Engineer: The target is an HTH luxR-type domain-containing protein from Citrobacter.

Target sequence: MSKAVFLGDSIYPWLGMREILRGSSLLIDIAYFSSQTLSAVNKLSHETDCIIINPGNSDLLKYARIIRNMALHPSTKIIVLADEVTFSIFQTVCGMNMQFLDQDASLDQLLHTITRITQNKKSRNIKELNNKITANEFNVMMMLARGWSLTQIAGASQKSEKTIGAYKSNIARKLGKHNTRLKYTISHYSQS

Starting minibinder: MRTFDLTKLDFPEGMSDDDKVAFIYEKLKAKGFTDKEILFVMRRQAKRERRAANGENPDADLQ

Computed backbone of the complex, before any changes:
């Protein structure tokens, strides 16, 4: 029996996923967590074989922070239920290998993809990402999302404004064509 | 495929996510929905929520 966690803020993708899995020959026990139950997710990380994330556009940074702070076993699969663009951004921001699950795929394709991913025993750490947001860059990204100025970030980080500006430039370069979409996500995140 | 607007269900307060699935199944099975139709309803509602969150017409491409 594999143990899985579903992370997302809507119950309907979760309920649909659970019923698809319960109707299949896959022996997956899956539990739901929303952004409001973040502390419980950290407690489950050592026992979890698979994490399915449905981050949505407005919640990318929130779920990226959750995943980056989890103590995940290298064999744990991270599956992103999203569109291709959201997946690409999320993997880059998280800075770790993840698996794409197309949220609009047929039921048969969803099951086929999940089966292939969960039966693969390879570690997430075997292949290096070419273009990933580093831990330092992610911390700068989160402070920018909270509305901090470069001066404030530099002071809090005990780094020069020039260094923080370089991090900001590197973040923009790594996101490339998707940088504008993430700017909208940052703006939404800071308005809590 | 039969459709149903899940926002019209009155979930009892404090219901767990497992209980919500059982409640959806119970109510839709009572209306004659098959398991496959209930999965379609859930996936359609998820799609409608995504479209609404993106500022799109939630009923686009629905028949």
């Amino acid at each position: 029996m594999s143990k899985a966690v579903f992370l997302g803020d809507s119950i309907y993708p979760w309920l649909g996923m659970r019923e698809i899995l319960r109707g299949s020959s896959l022996l997956i026990d899956i539990a739901y967590f929303s952004s409001q139950t973040l502390s419980a997710v950290n407690k489950l990380s050592h026992e979890t074989d698979c994490i399915i994330i449905n981050p949505g556009n407005s919640d990318l940074l929130k779920y990226a922070r959750i995943i980056r702070n989890m103590a995940l076993h290298p064999s744990t699969k991270i599956i992103v239920l999203a569109d291709e663009v959201t997946f690409s951004i999320f993997q880059t921001v998280c800075g770790m290998n993840m698996q794409f699950l197309d949220q609009d795929a047929s039921l048969d394709q969803l099951l086929h993809t999940i089966t292939r991913i969960t039966q693969n025993k390879k570690s997430r750490n075997i292949k290096e990402l070419n273009n990933k947001i580093t831990a330092n860059e992610f911390n700068v990204m989160m402070m920018l999302a909270r509305g901090w100025s470069l001066t404030q970030i530099a002071g809090a980080s005990q780094k020069s404004e020039k260094t923080i500006g370089a991090y900001k430039s590197n973040i923009a370069r790594k996101l490339g064509k998707h940088n504008t979409r993430l700017k909208y996500t940052i703006s939404h995140y800071s308005q809590s | 495929m039969r459709t149903f607007d899940l926002t019209k269900l009155d979930f009892p307060e404090g219901m767990s996510d497992d209980d919500k699935v059982a409640f959806i199944y119970e109510k839709l099975k009572a209306k004659g929905f098959t398991d496959k139709e209930i999965l379609f309803v859930m996936r359609r509602q998820a799609k409608r929520e995504r479209r609404a969150a993106n500022g799109e017409n939630p009923d686009a491409d629905l028949q």

Analyst: Every structure and outcome here is a model's prediction, plausible but unverified by measurement.

Engineer: What would you expect p.Tyr25Lys + p.Arg43Tyr to do to binding strength?

Analyst: Probably strengthen it. The starting design has no reliable placement on the target, but this candidate does. Lys25, in the binder's first helix, forms a salt bridge with target Glu19. Tyr43, in the second, rests against target Leu107 and Leu110 and hydrogen-bonds to the backbone of Asp102 and Gln103. A ring tipped with a hydroxyl seems suited to that mixed surface, though neither change can be credited alone. This becomes the parent sequence.

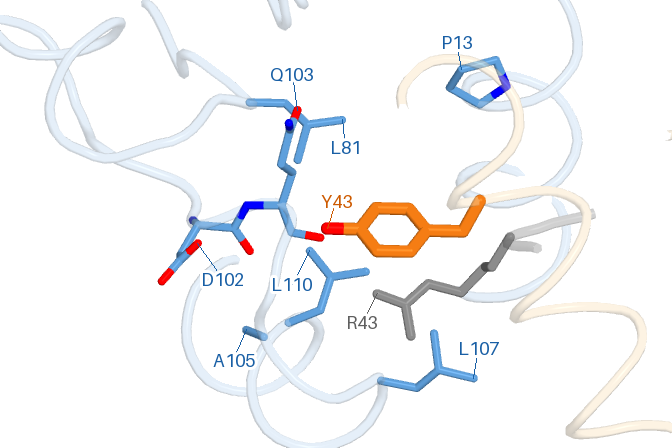
Close-up of p.Arg43Tyr, with the old side chain gray, the new one orange, and target residues including Asp102, Gln103, Leu107 and Leu110 blue. Dashes in these pictures mark polar contacts in a single prediction; some don't hold up in repeat predictions, and the text doesn't count them.

Engineer: What would you expect if p.Lys25Glu were applied?

Analyst: Much weaker binding, likely. The model no longer places the binder with confidence. Glutamate presumably turns the attraction to target Glu19 into repulsion, so Lys25 stays.

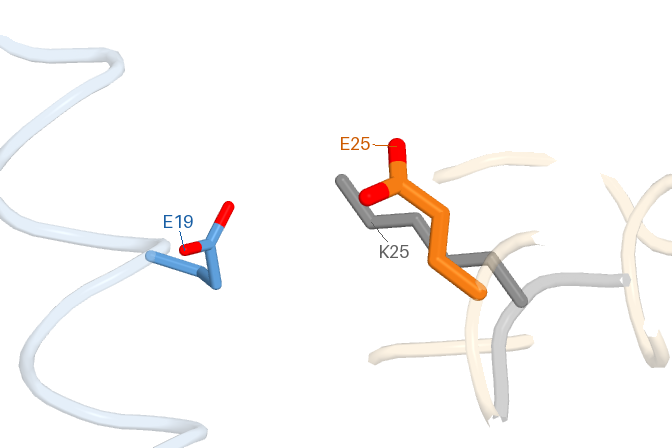
The p.Lys25Glu variant laid onto the parent's pose, with target Glu19.

Engineer: With p.Ala46Leu, does the binder become less sticky?

Analyst: No, it is predicted to be about equally sticky. Ala46, in the binder's second helix, touches target Pro13. Leucine reaches target Ser10 as well, to no clear benefit, and the parent sequence keeps alanine.

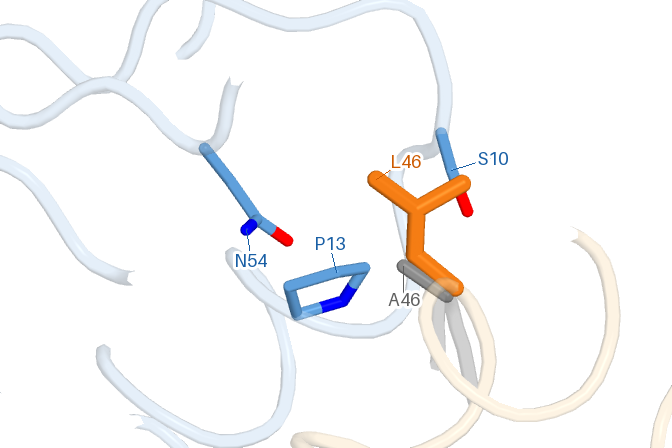
Close-up of p.Ala46Leu with target Ser10, Pro13 and Asn54.

Engineer: Is complex formation favoured or disfavoured by p.Arg44Lys?

Analyst: Favoured, in the model. At this second-helix position, lysine preserves arginine's salt bridge with target Asp104 and adds a hydrogen bond to the backbone of target Gln103. Its smaller charged tip may fit there more easily. Lys44 joins the parent sequence.

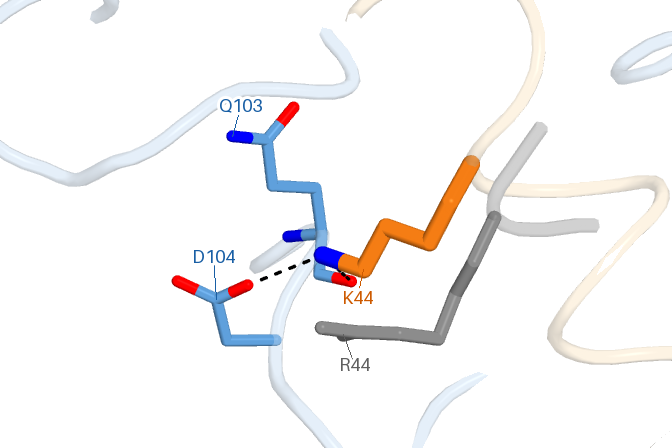
Close-up of p.Arg44Lys with target Gln103 and Asp104.

Engineer: What's the verdict on p.Ala46Leu, now alongside Lys44?

Analyst: Strongly unfavourable, with far weaker predicted binding. Alanine sits against target Pro13, whereas leucine now leaves the whole placement uncertain. The same change is neutral alongside Arg44, so tolerance for bulk may depend on nearby binder residues, although the contacts don't show how. Ala46 stays.

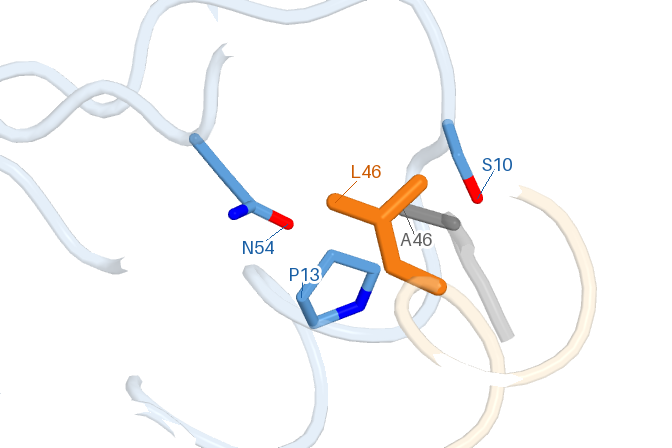
Close-up of p.Ala46Leu with target Ser10, Pro13 and Asn54.

Engineer: What, if anything, should p.Val21Leu do to binding?

Analyst: Weaken it, by prediction. Val21, in the binder's first helix, nestles against target Leu15 and Glu19, while leucine keeps only Glu19. Binder Asp17 also loses target Leu15, and binder Arg50 loses its hydrogen bond to the backbone of target Asn54. The longer side chain may shift the binder, at a cost that outweighs separating the like charges of binder Asp18 and target Glu19. Valine remains.

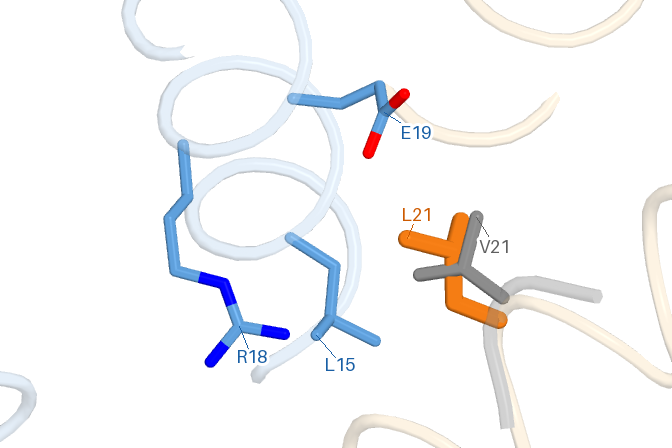
Close-up of p.Val21Leu with target Leu15, Arg18 and Glu19.

Engineer: What if the binder carries p.Gln45Met?

Analyst: Expect much weaker binding. Gln45, in the binder's second helix, lies against target Tyr12, and with methionine no dependable arrangement emerges. The polar amide may matter, but that contact alone doesn't explain so large a loss. The change is dropped.

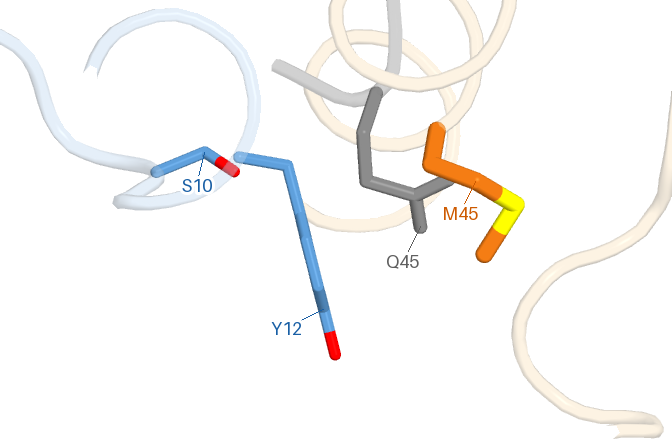
Close-up of p.Gln45Met with target Ser10 and Tyr12.

Engineer: Does p.Phe4Tyr make the binder less sticky?

Analyst: Yes, less sticky in the model. Neither residue at this binder loop position touches the target consistently. Binder Tyr43 even picks up a hydrogen bond to the backbone of target Asp102, so the contacts don't account for the decline. Phe4 stays.

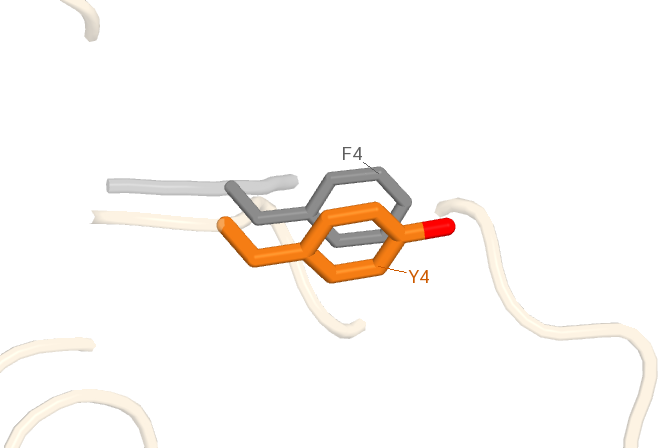
Close-up of p.Phe4Tyr, with no target residue near enough to draw.

Engineer: Does p.Phe40Glu favour or disfavour the complex?

Analyst: It is predicted to favour it. Phe40, in the binder's second helix, only grazes target Leu107, while glutamate sits against it and hydrogen-bonds to its backbone. Leu107 begins a target helix, where exposed backbone NH groups would plausibly welcome a carboxylate. Binder Tyr43 also gains a hydrogen bond from its own backbone to target Gln103, and binder Lys44 trades its salt bridge with target Asp104 for packing. Glu40 is carried forward.

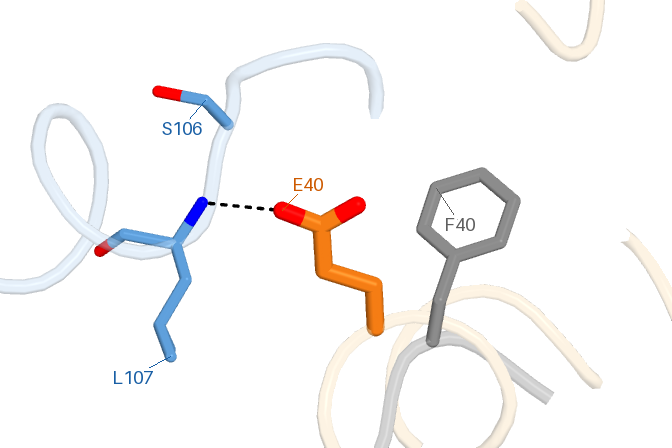
Close-up of p.Phe40Glu with target Ser106 and Leu107.

Engineer: What's the verdict on p.Asp18Gln?

Analyst: Unfavourable, with far weaker computed binding. Asp18, in the binder's first helix, forms salt bridges with target Arg18 and Arg22, despite lying near the negative Glu19. With neutral glutamine, the binder has no convincing placement, suggesting that the attraction outweighs the repulsion. Asp18 stays.

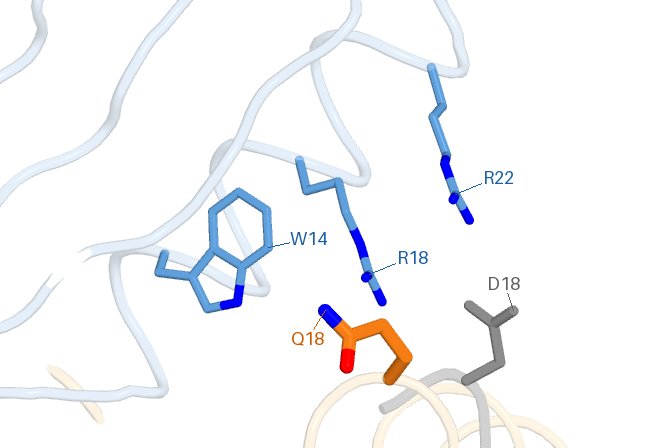
Close-up of p.Asp18Gln with target Trp14, Arg18 and Arg22.

Engineer: How would you expect p.Glu40Lys to affect binding?

Analyst: I'd expect it to weaken greatly. Lysine still touches target Leu107 but loses the backbone hydrogen bond, as fits a site that needs an acceptor. Binder Lys36 loses both its packing against Leu107 and its salt bridge with target Asp108, and binder Leu39 parts from target Ile20. The parent sequence stands.

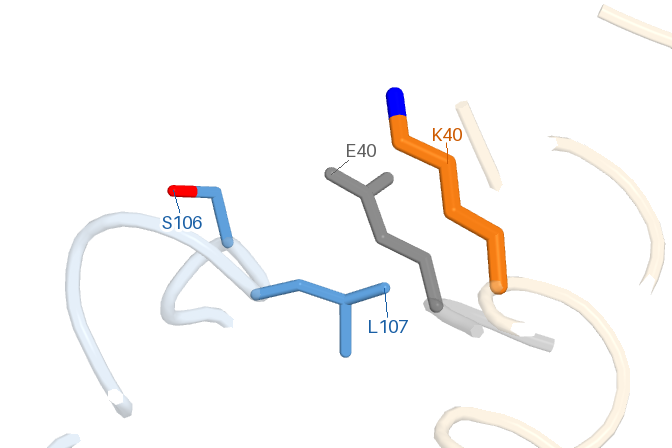
Close-up of p.Glu40Lys with target Ser106 and Leu107.

Engineer: And if p.Glu40His were applied?

Analyst: Expect far weaker binding. Histidine merely brushes target Leu107, without glutamate's hydrogen bond. Binder Leu39 loses target Ile20, and binder Tyr43 loses hydrogen bonds to target Gln103 and Ala105. A restored salt bridge from binder Lys44 to target Asp104 and a new hydrogen bond from binder Asn54 to target Ser58 don't compensate. Glutamate stays, apparently offering a charge and geometry that phenylalanine, lysine and histidine cannot match.

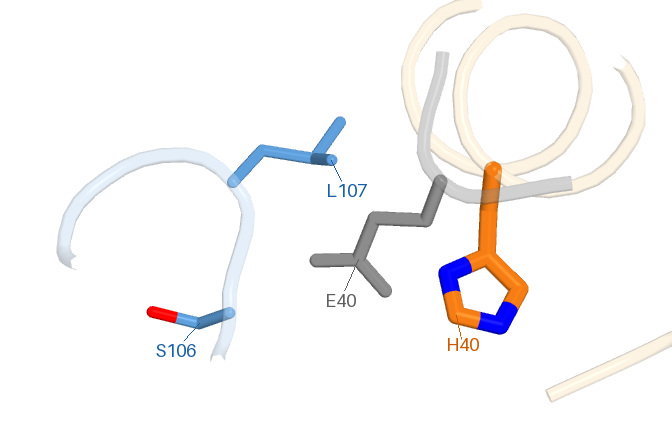
Close-up of p.Glu40His with target Ser106 and Leu107.

Engineer: Is the candidate with p.Asp18Gln + p.Ala46Tyr less sticky?

Analyst: Yes, much less, by prediction. The parent sequence pairs Asp18 with target Arg18 and Arg22 and sets Ala46 against target Pro13, but this candidate cannot be positioned reliably. Since p.Asp18Gln does that alone, tyrosine's own effect is unknown, beyond offering no rescue. Neither change is kept.

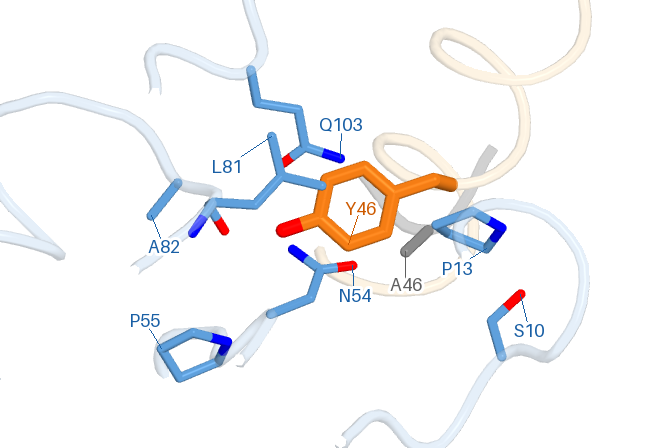
Close-up of p.Ala46Tyr laid onto the parent's pose, with target residues including Ser10, Pro13 and Asn54.

Engineer: Is complex formation favoured or disfavoured by p.Met42Phe?

Analyst: Heavily disfavoured, in the model. Both side chains reach from the binder's second helix to target Leu15 and Gly16, so the contacts give no explanation. Flexible methionine may follow that helix surface better than a rigid ring can. Met42 remains.

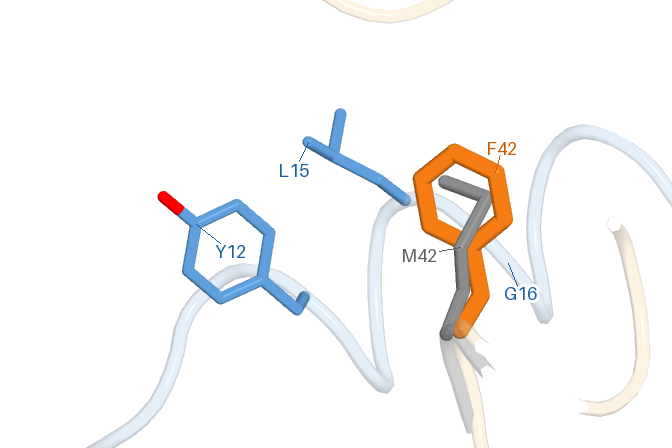
Close-up of p.Met42Phe with target Tyr12, Leu15 and Gly16.

Engineer: What's the verdict on p.Pro58Val?

Analyst: Favourable: predicted binding improves. Neither residue in this binder loop makes lasting contact with the target, and binder Ala46 loses touch with target Pro13. The contacts leave the gain unexplained, though lifting proline's backbone constraint might help indirectly. Val58 is kept.

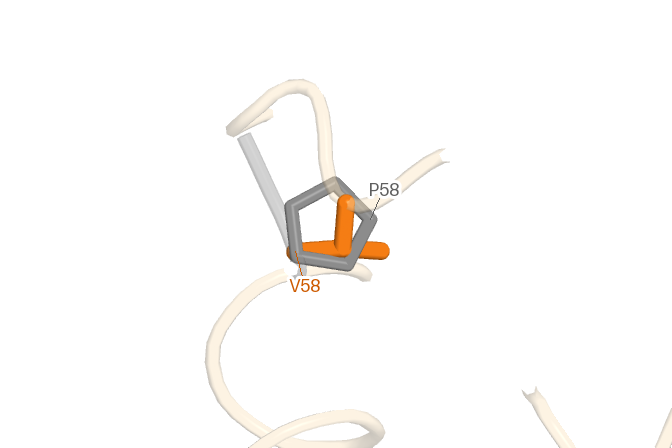
Close-up of p.Pro58Val, with no target residue near enough to draw.

Engineer: Which design is best overall?

Analyst: The one carrying p.Tyr25Lys + p.Phe40Glu + p.Arg43Tyr + p.Arg44Lys + p.Pro58Val, which is predicted to bind far better than the start.

Final sequence: MRTFDLTKLDFPEGMSDDDKVAFIKEKLKAKGFTDKEILEVMYKQAKRERRAANGENVDADLQ

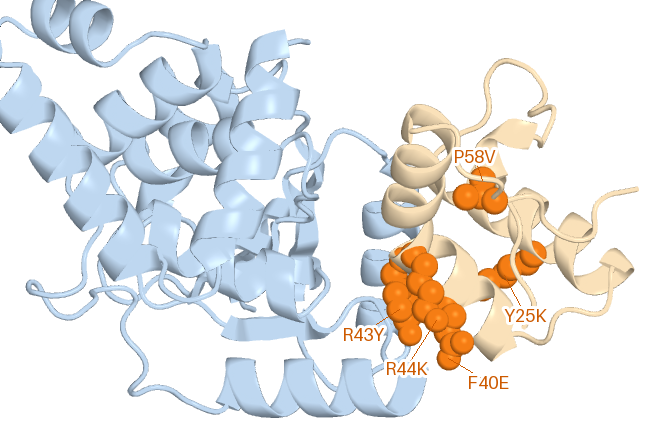
The final complex, with the target pale blue, the binder pale orange, and side chains that differ from the start as orange spheres.

Engineer: What does this target want from a binder?

Analyst: On the binder's first helix, the predictions favour complementary charges: an acid at 18 for target Arg18 and Arg22, and lysine at 25 for target Glu19. Between them, compact Val21 suits target Leu15.

On the second helix, they favour glutamate at 40 for the backbone of target Leu107, methionine at 42 against target Leu15 and Gly16, lysine at 44 beside target Gln103 and Asp104, and glutamine at 45 against target Tyr12. Binder Leu39 and Tyr43 cover the hydrophobic patch around target Ile20 and Leu107, with tyrosine also bonding to nearby backbone. Binder Lys36, Lys47 and Arg50 pair with target Asp108, Asp104 and Asp59 respectively, though no candidate tests them.

The predictions argue against neutralising Asp18, reversing the charge at 25 or 40, placing a ring at 40 or 42, or putting methionine at 45. Extra bulk at 21 or 46 is neutral at best. Even binder loop positions without steady target contact matter in the model, which prefers phenylalanine to tyrosine at 4 and valine to proline at 58.